User: The target is a peptidoglycan endopeptidase from Gammaproteobacteria: MCRKKPAARNARGFFIAGIFLHTLFLFGCSSQQTAPEATSPLASEVVFNAMQQAGKPYRYGGSSPQTGFDCSGLIQYTYRNAAGLAVPRTVSALYAAPYPTVNRQQLQSGDIVIFATGWRNKPDHAGIYVGEQRFVHAPSSGGKVRVDSLQSDYWNPRFLAGKRILRAQ

The starting design is a 72-residue minibinder: EDEEDEEEEEELEEELEEANEKYEGSGLEGRIKYLEKRIKLFSFKFERGRATKDEAIILKFMIEFVLKQALQ

A model of the two together, with the target as the first chain:
Amino acid sequence: MCRKKPAARNARGFFIAGIFLHTLFLFGCSSQQTAPEATSPLASEVVFNAMQQAGKPYRYGGSSPQTGFDCSGLIQYTYRNAAGLAVPRTVSALYAAPYPTVNRQQLQSGDIVIFATGWRNKPDHAGIYVGEQRFVHAPSSGGKVRVDSLQSDYWNPRFLAGKRILRAQ
Amino acid sequence: EDEEDEEEEEELEEELEEANEKYEGSGLEGRIKYLEKRIKLFSFKFERGRATKDEAIILKFMIEFVLKQALQ
Repeated sequence: MCRKKPAARNARGFFIAGIFLHTLFLFGCSSQQTAPEATSPLASEVVFNAMQQAGKPYRYGGSSPQTGFDCSGLIQYTYRNAAGLAVPRTVSALYAAPYPTVNRQQLQSGDIVIFATGWRNKPDHAGIYVGEQRFVHAPSSGGKVRVDSLQSDYWNPRFLAGKRILRAQ
Repeated sequence: EDEEDEEEEEELEEELEEANEKYEGSGLEGRIKYLEKRIKLFSFKFERGRATKDEAIILKFMIEFVLKQALQ
């Protein structure tokens, strides 16, 4: 059974080689595309610890399950106990700290969500993002640690930023 | 009957709170024991129409995290 040798093999090789050399010169700029940052292995630890606190009472100045929590006290407790990280005690310090800022579409489990609930877009409330546009937080006096939606009428317009404390390592 | 349900719910909430303190930092085994208490309370509330969608979502995420840890 005899097969014909294709005579056109060489012509295609020359055109491909020429284009290949030209495009190599251009890859210096396009080869810097970064993959999305991977979720830290500690993110699930932080989120699980935060969700364990659901139902605990709000307490101004509180930072333990025995005393209850304020919004930043919950964050400080969960990050210390689940990740071994000291984080700022106040919302304004969390917002000002040099953590990477992420937008709403980039949120990952464990990210801090920061809100302005009062005057002049001042950061004054925070929680921990759990996924699916939801976050766990200690909302205010008289409330309990709970899950709320970033898409709710109250929280949606008040979102300022996400802060990513955990690194992908 | 409603009074008995309130008492049982309070007992389940106390059990969950005790588990939260007892199993804090206990790794996978402690998380499974804590999760068992949370499932028990949720099931009790669900049967009485008192469980919320957000409580179900919390439980979903907790189960997912435990399963991921157990299967690593």

Where does it sit?

Expert: Its third helix lies against a hydrophobic patch around the target's Val47, Phe48 and Met51, extending to strand residues Val130 and Val147. Its first two helices reach polar target residues, including Glu45, Gln52 and Lys56. All structures and effects on binding here are computed, reflecting a prediction model's assessment of the interface rather than measurements.

User: What does D54Q do? Binder Asp54, in the third helix, only grazes target Val147.

Expert: The candidate ranks better and becomes the current lead. Gln54 rests against target Arg146 and Val147 and hydrogen-bonds to the Val147 backbone. The longer side chain probably brings its amide within reach of that strand.

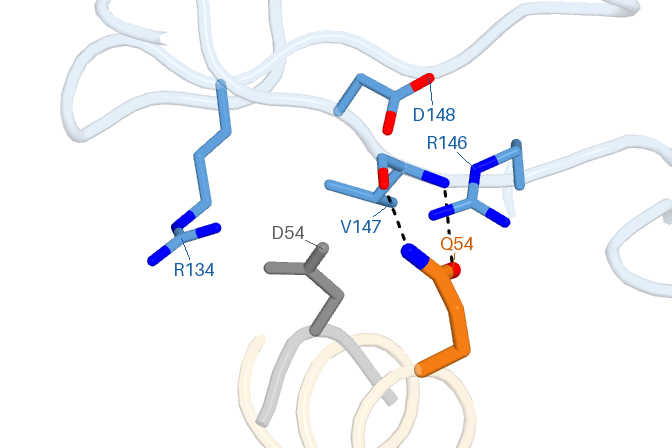
D54Q, with the old side chain gray, the new one orange, and target Arg134, Arg146, Val147 and Asp148 blue. Here and below, any dashes link polar atoms that lie close in one sampled model; the text follows the consensus of the predictions, so the two can differ.

User: What about E24P with F61I? The binder's loop residue Glu24 hydrogen-bonds to target Tyr77, while its third-helix Phe61 contacts target Met51, Val130, Gly131, Glu132 and Arg134.

Expert: The pair is strongly disfavored by the calculation, and no reliable placement emerges. Proline cannot supply that hydrogen bond and isoleucine lacks the broad ring, so either could be responsible.

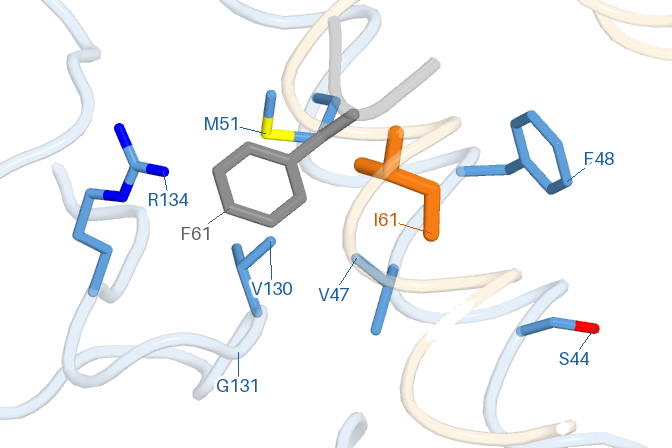
F61I near target Met51, Val130, Gly131 and Arg134.

User: And K60T with F61N? This replaces the same ring and binder Lys60, which forms a salt bridge with target Glu132.

Expert: The modelled interaction gets weaker. Thr60 has no lasting contact, and Asn61 merely brushes the patch. Binder Asn20 also loses its hydrogen bond to target Gln52, and Gln54 its packing against target Val147. Lost charge pairing and reduced hydrophobic burial may both contribute.

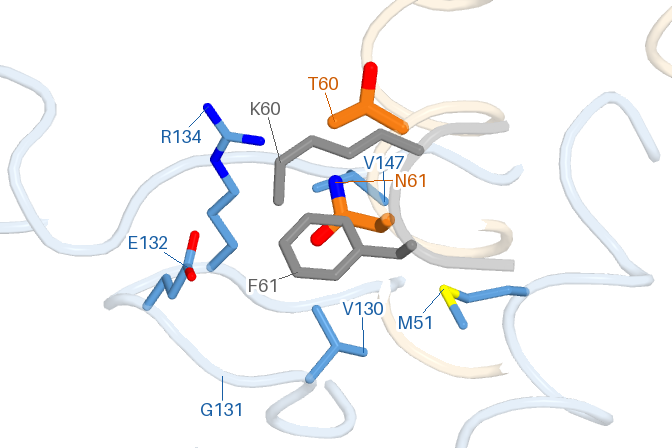
K60T and F61N with target Met51, Val130, Glu132 and Arg134.

User: Binder Met62, on the same helix, nestles against target Phe48, Met51 and Gln52. How does M62F fare?

Expert: It ranks far worse, with no dependable pose. A rigid ring may not fit where flexible methionine does.

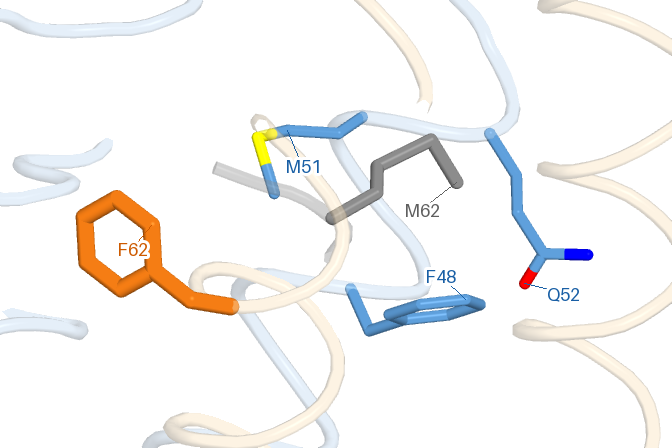
M62F overlaid on the earlier pose, beside target Phe48, Met51 and Gln52.

User: A turn further along, binder Phe65 touches target Ser44, Val47, Met51 and Ser109. What happens with F65L?

Expert: On the current lead, it is predicted to be very damaging. The binder cannot be placed with confidence, leaving no new contacts to explain the result.

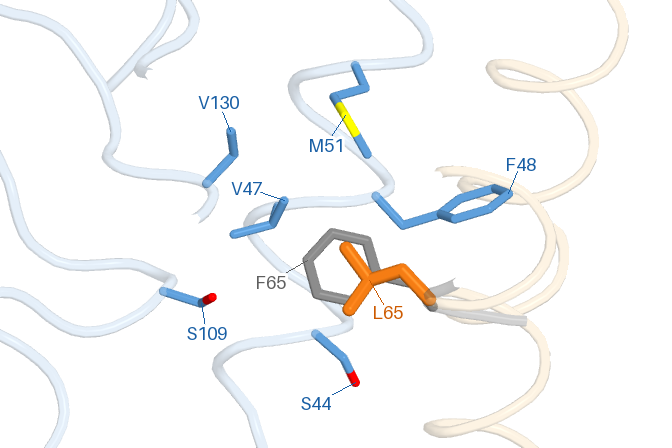
F65L overlaid on the earlier pose, near target Ser44, Val47, Met51 and Ser109.

User: What if M62Q replaces the methionine lying against target Phe48, Met51 and Gln52?

Expert: That is predicted to be tolerated, ranking about level, so the current lead keeps Met62. Gln62 contacts target Phe48 and Met51 but not Gln52, and binder Leu35 now reaches Phe48. A flexible, methionine-like shape seems to matter more than strict hydrophobicity.

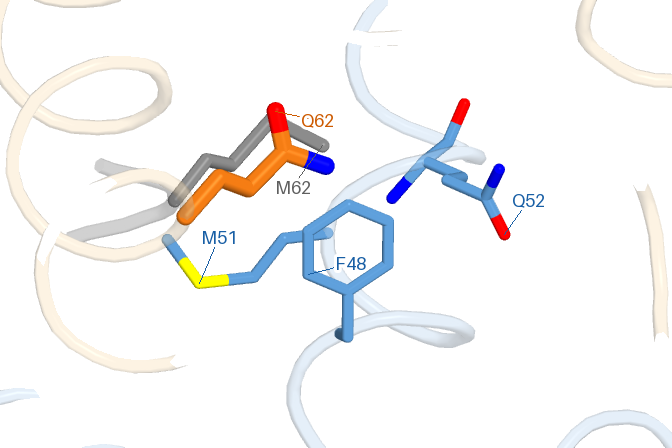
M62Q facing target Phe48, Met51 and Gln52.

User: How about R31K with E64H? In the binder's second helix, Arg31 lies against target Glu45 and Phe48, forming a salt bridge with the former. In its third, Glu64 sits near target Glu132.

Expert: The combination is computed to be favorable, and both substitutions join Gln54 in the current lead. Lys31 keeps the salt bridge and the Phe48 contact, while His64 has no persistent target partner. Relief of repulsion between the glutamates is plausible, though this candidate cannot separate the two changes.

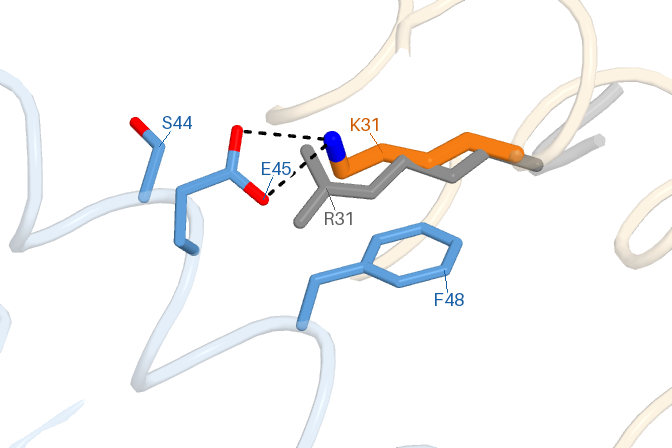
R31K beside target Ser44, Glu45 and Phe48.

User: What does M62F do in this background, where Met62 still meets target Phe48, Met51 and Gln52?

Expert: The modelled interaction gets much weaker, again without a trustworthy pose. That suggests a local problem accommodating the ring.

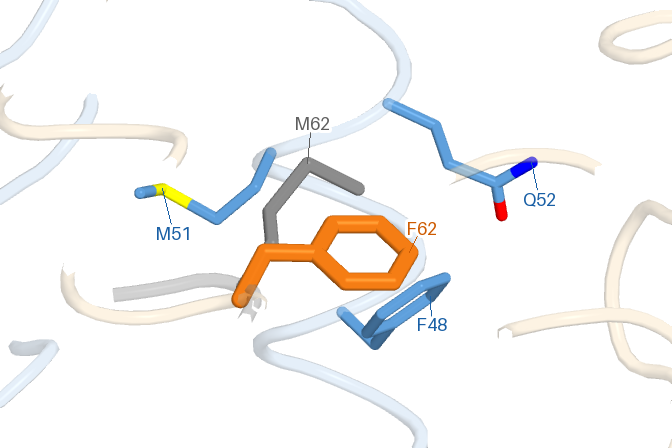
M62F superimposed on the preceding lead's pose, with target Phe48, Met51 and Gln52.

User: And K31W with M62Y? Lys31 pairs with target Glu45 and touches Phe48, and Met62 has those same neighbors.

Expert: This candidate ranks far worse. Trp31 lies against target Ser44, Glu45 and Phe48 without a salt bridge, Tyr62 keeps methionine's partners, and binder Glu24 stops packing against target Tyr77. The missing charge, aromatic crowding or both could explain it.

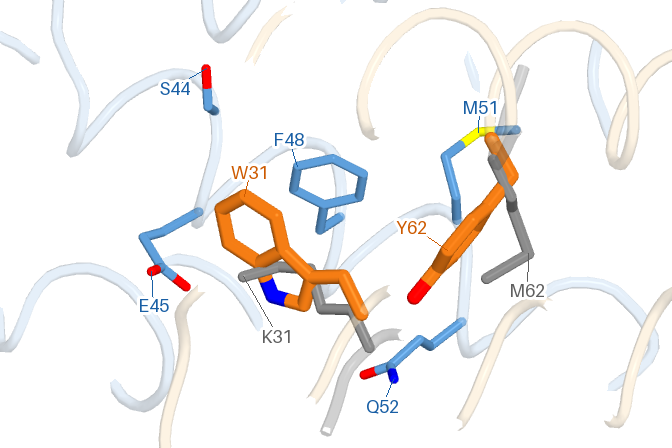
K31W and M62Y among target Ser44, Glu45, Phe48, Met51 and Gln52.

User: Binder Phe65 now contacts target Ser44, Val47 and Ser109. What about F65Y?

Expert: The ranking is essentially unchanged, and the current lead stays. Tyr65 retains those contacts and adds hydrogen bonds to target Ser109 and the Val130 backbone. They may only repay the cost of removing water from the hydroxyl.

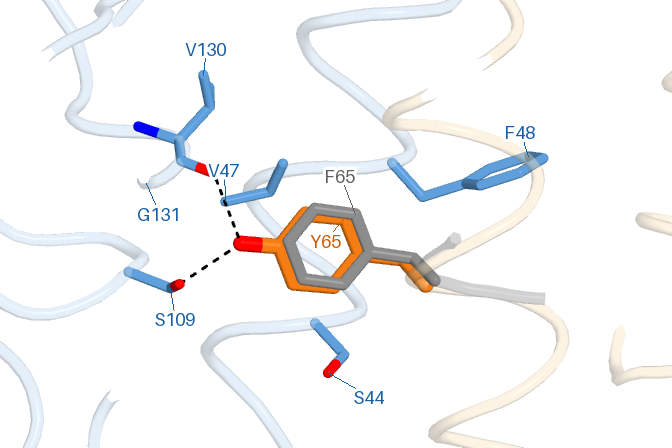
F65Y with target Ser44, Val47, Ser109 and Val130.

User: In the binder's first helix, Asn20 hydrogen-bonds to target Gln52. What follows from N20G?

Expert: It is computed to be about neutral and is not kept. The pose shifts, and Gly20 hardly reaches Gln52, so the hydrogen bond appears dispensable.

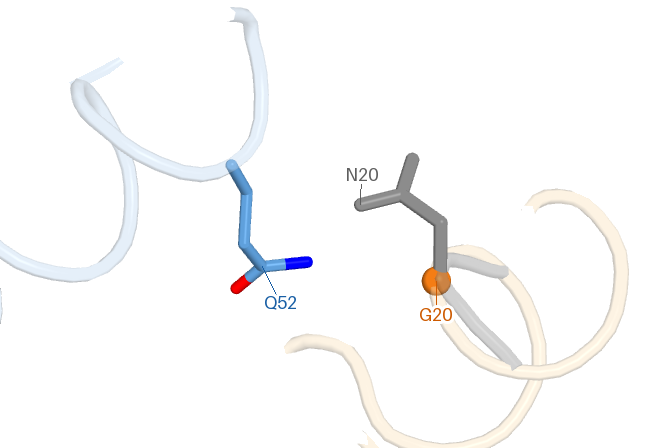
N20G near target Gln52, with the old binder overlaid on the new pose.

User: How does F65L fare on the current lead, with Phe65 against target Ser44, Val47 and Ser109?

Expert: This time it is favored by the calculation and carried forward. Leu65 contacts target Ser44, Val47 and Phe48, a largely nonpolar surface that plausibly suits it. This candidate differs from the earlier F65L candidate only by R31K and E64H, so leucine's value apparently depends on one or both.

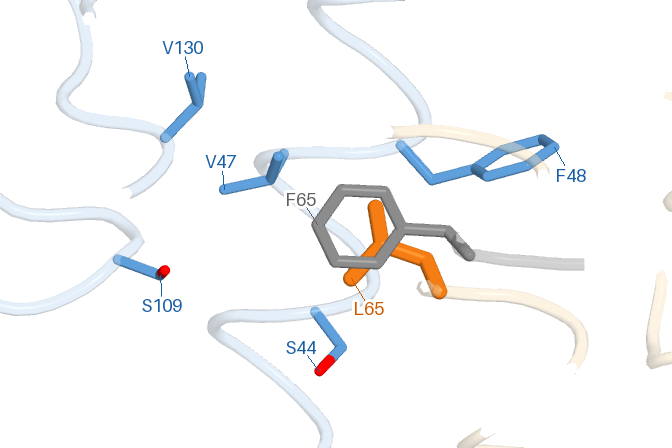
F65L beside target Ser44, Val47, Phe48 and Ser109.

User: What about K31G with K60S? These binder lysines pair with target Glu45 and Glu132, respectively. Lys31 also touches target Phe48, and Lys60 is near the like charge of target Arg134.

Expert: Together they are predicted to be highly damaging. Gly31 only skims Phe48, and Ser60 makes no stable contact. Binder Glu24 loses its hydrogen bond to target Asn49, and Phe61 its contact with target Gly131, although binder Arg38 gains a hydrogen bond to the target's Gln52 backbone. Losing the salt bridges is a likely cause, and glycine may also loosen the helix.

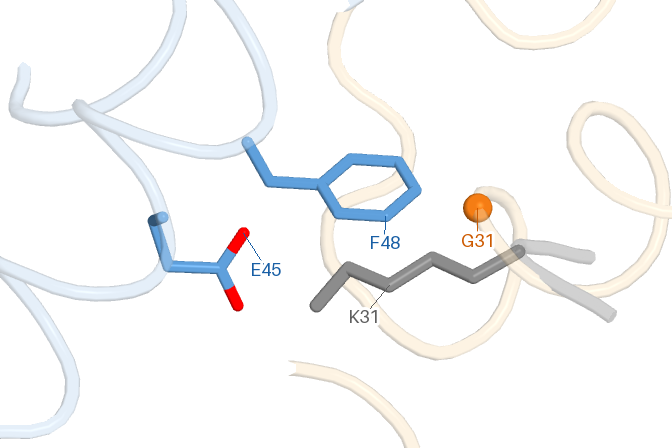
K31G opposite target Glu45 and Phe48.

User: And E9L with N20G? Binder Glu9, in the first helix, has no consistent target contact, while Asn20 hydrogen-bonds to target Gln52.

Expert: The pair ranks about the same and is not adopted. Leu9 finds no partner either, Gly20 just grazes Gln52, and the pose shifts again. Neither side chain seems important to the interface.

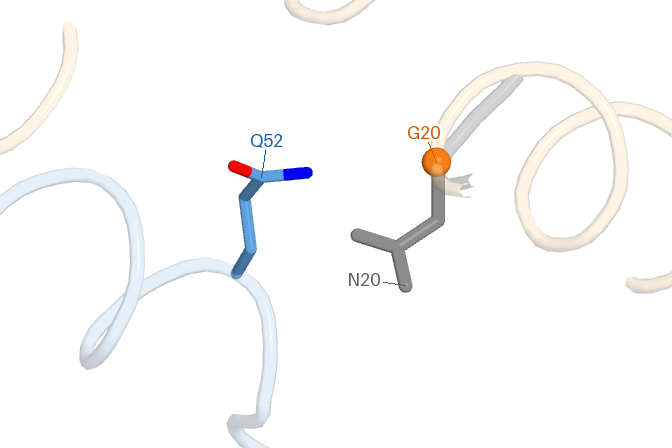
N20G and target Gln52, with the old binder superimposed on the new pose.

User: Binder His64 has no regular contact with the target. What does reverting it with H64E do?

Expert: The reversion is strongly disfavored by the calculation, so His64 stays. No reliable pose emerges, perhaps because repulsion from target Glu132 returns. Both candidates combining Glu64 with Leu65 fare badly, whether binder position 31 is arginine or lysine, which suggests that E64H is what makes leucine acceptable.

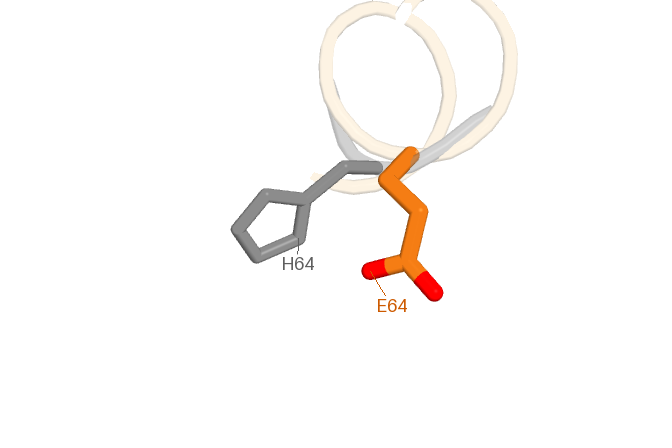
H64E overlaid on the earlier pose, with no target residue close enough to draw.

User: Which design is best overall, and what does this target want from a binder?

Expert: The best carries R31K, D54Q, E64H and F65L: EDEEDEEEEEELEEELEEANEKYEGSGLEGKIKYLEKRIKLFSFKFERGRATKQEAIILKFMIHLVLKQALQ

It ranks far better than the start, and its predicted interface is confident.

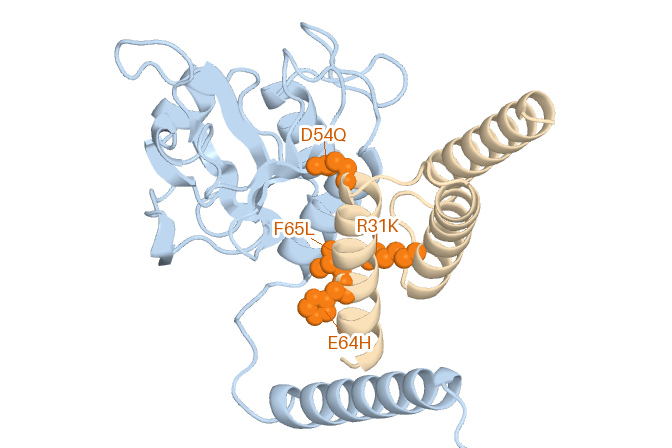
The final complex, with the target pale blue, the binder pale orange and side chains that differ from the start as orange spheres.

The predictions favor a hydrophobic helix face, made of binder Ile58, Phe61, Met62, Leu65 and Val66, over the patch around target Val47, Phe48 and Met51, with binder Tyr34 also covering Phe48. Position 62 suits a flexible chain, methionine or glutamine, rather than an aromatic ring. At 65, with His64 present, leucine outranks phenylalanine, and tyrosine is about level with phenylalanine. Glutamine at 54 reaches the target's Val147 backbone.

They also favor keeping binder Phe61 and positive charges at 31 and 60, opposite target Glu45 and Glu132, although that evidence comes from paired substitutions. Binder Glu17 and Glu24 supply polar contacts at the rim, while positions 9 and 20 tolerate the changes tried. Avoid glutamate at binder position 64, near target Glu132: a position can matter greatly to predicted binding even when its preferred residue makes no steady contact.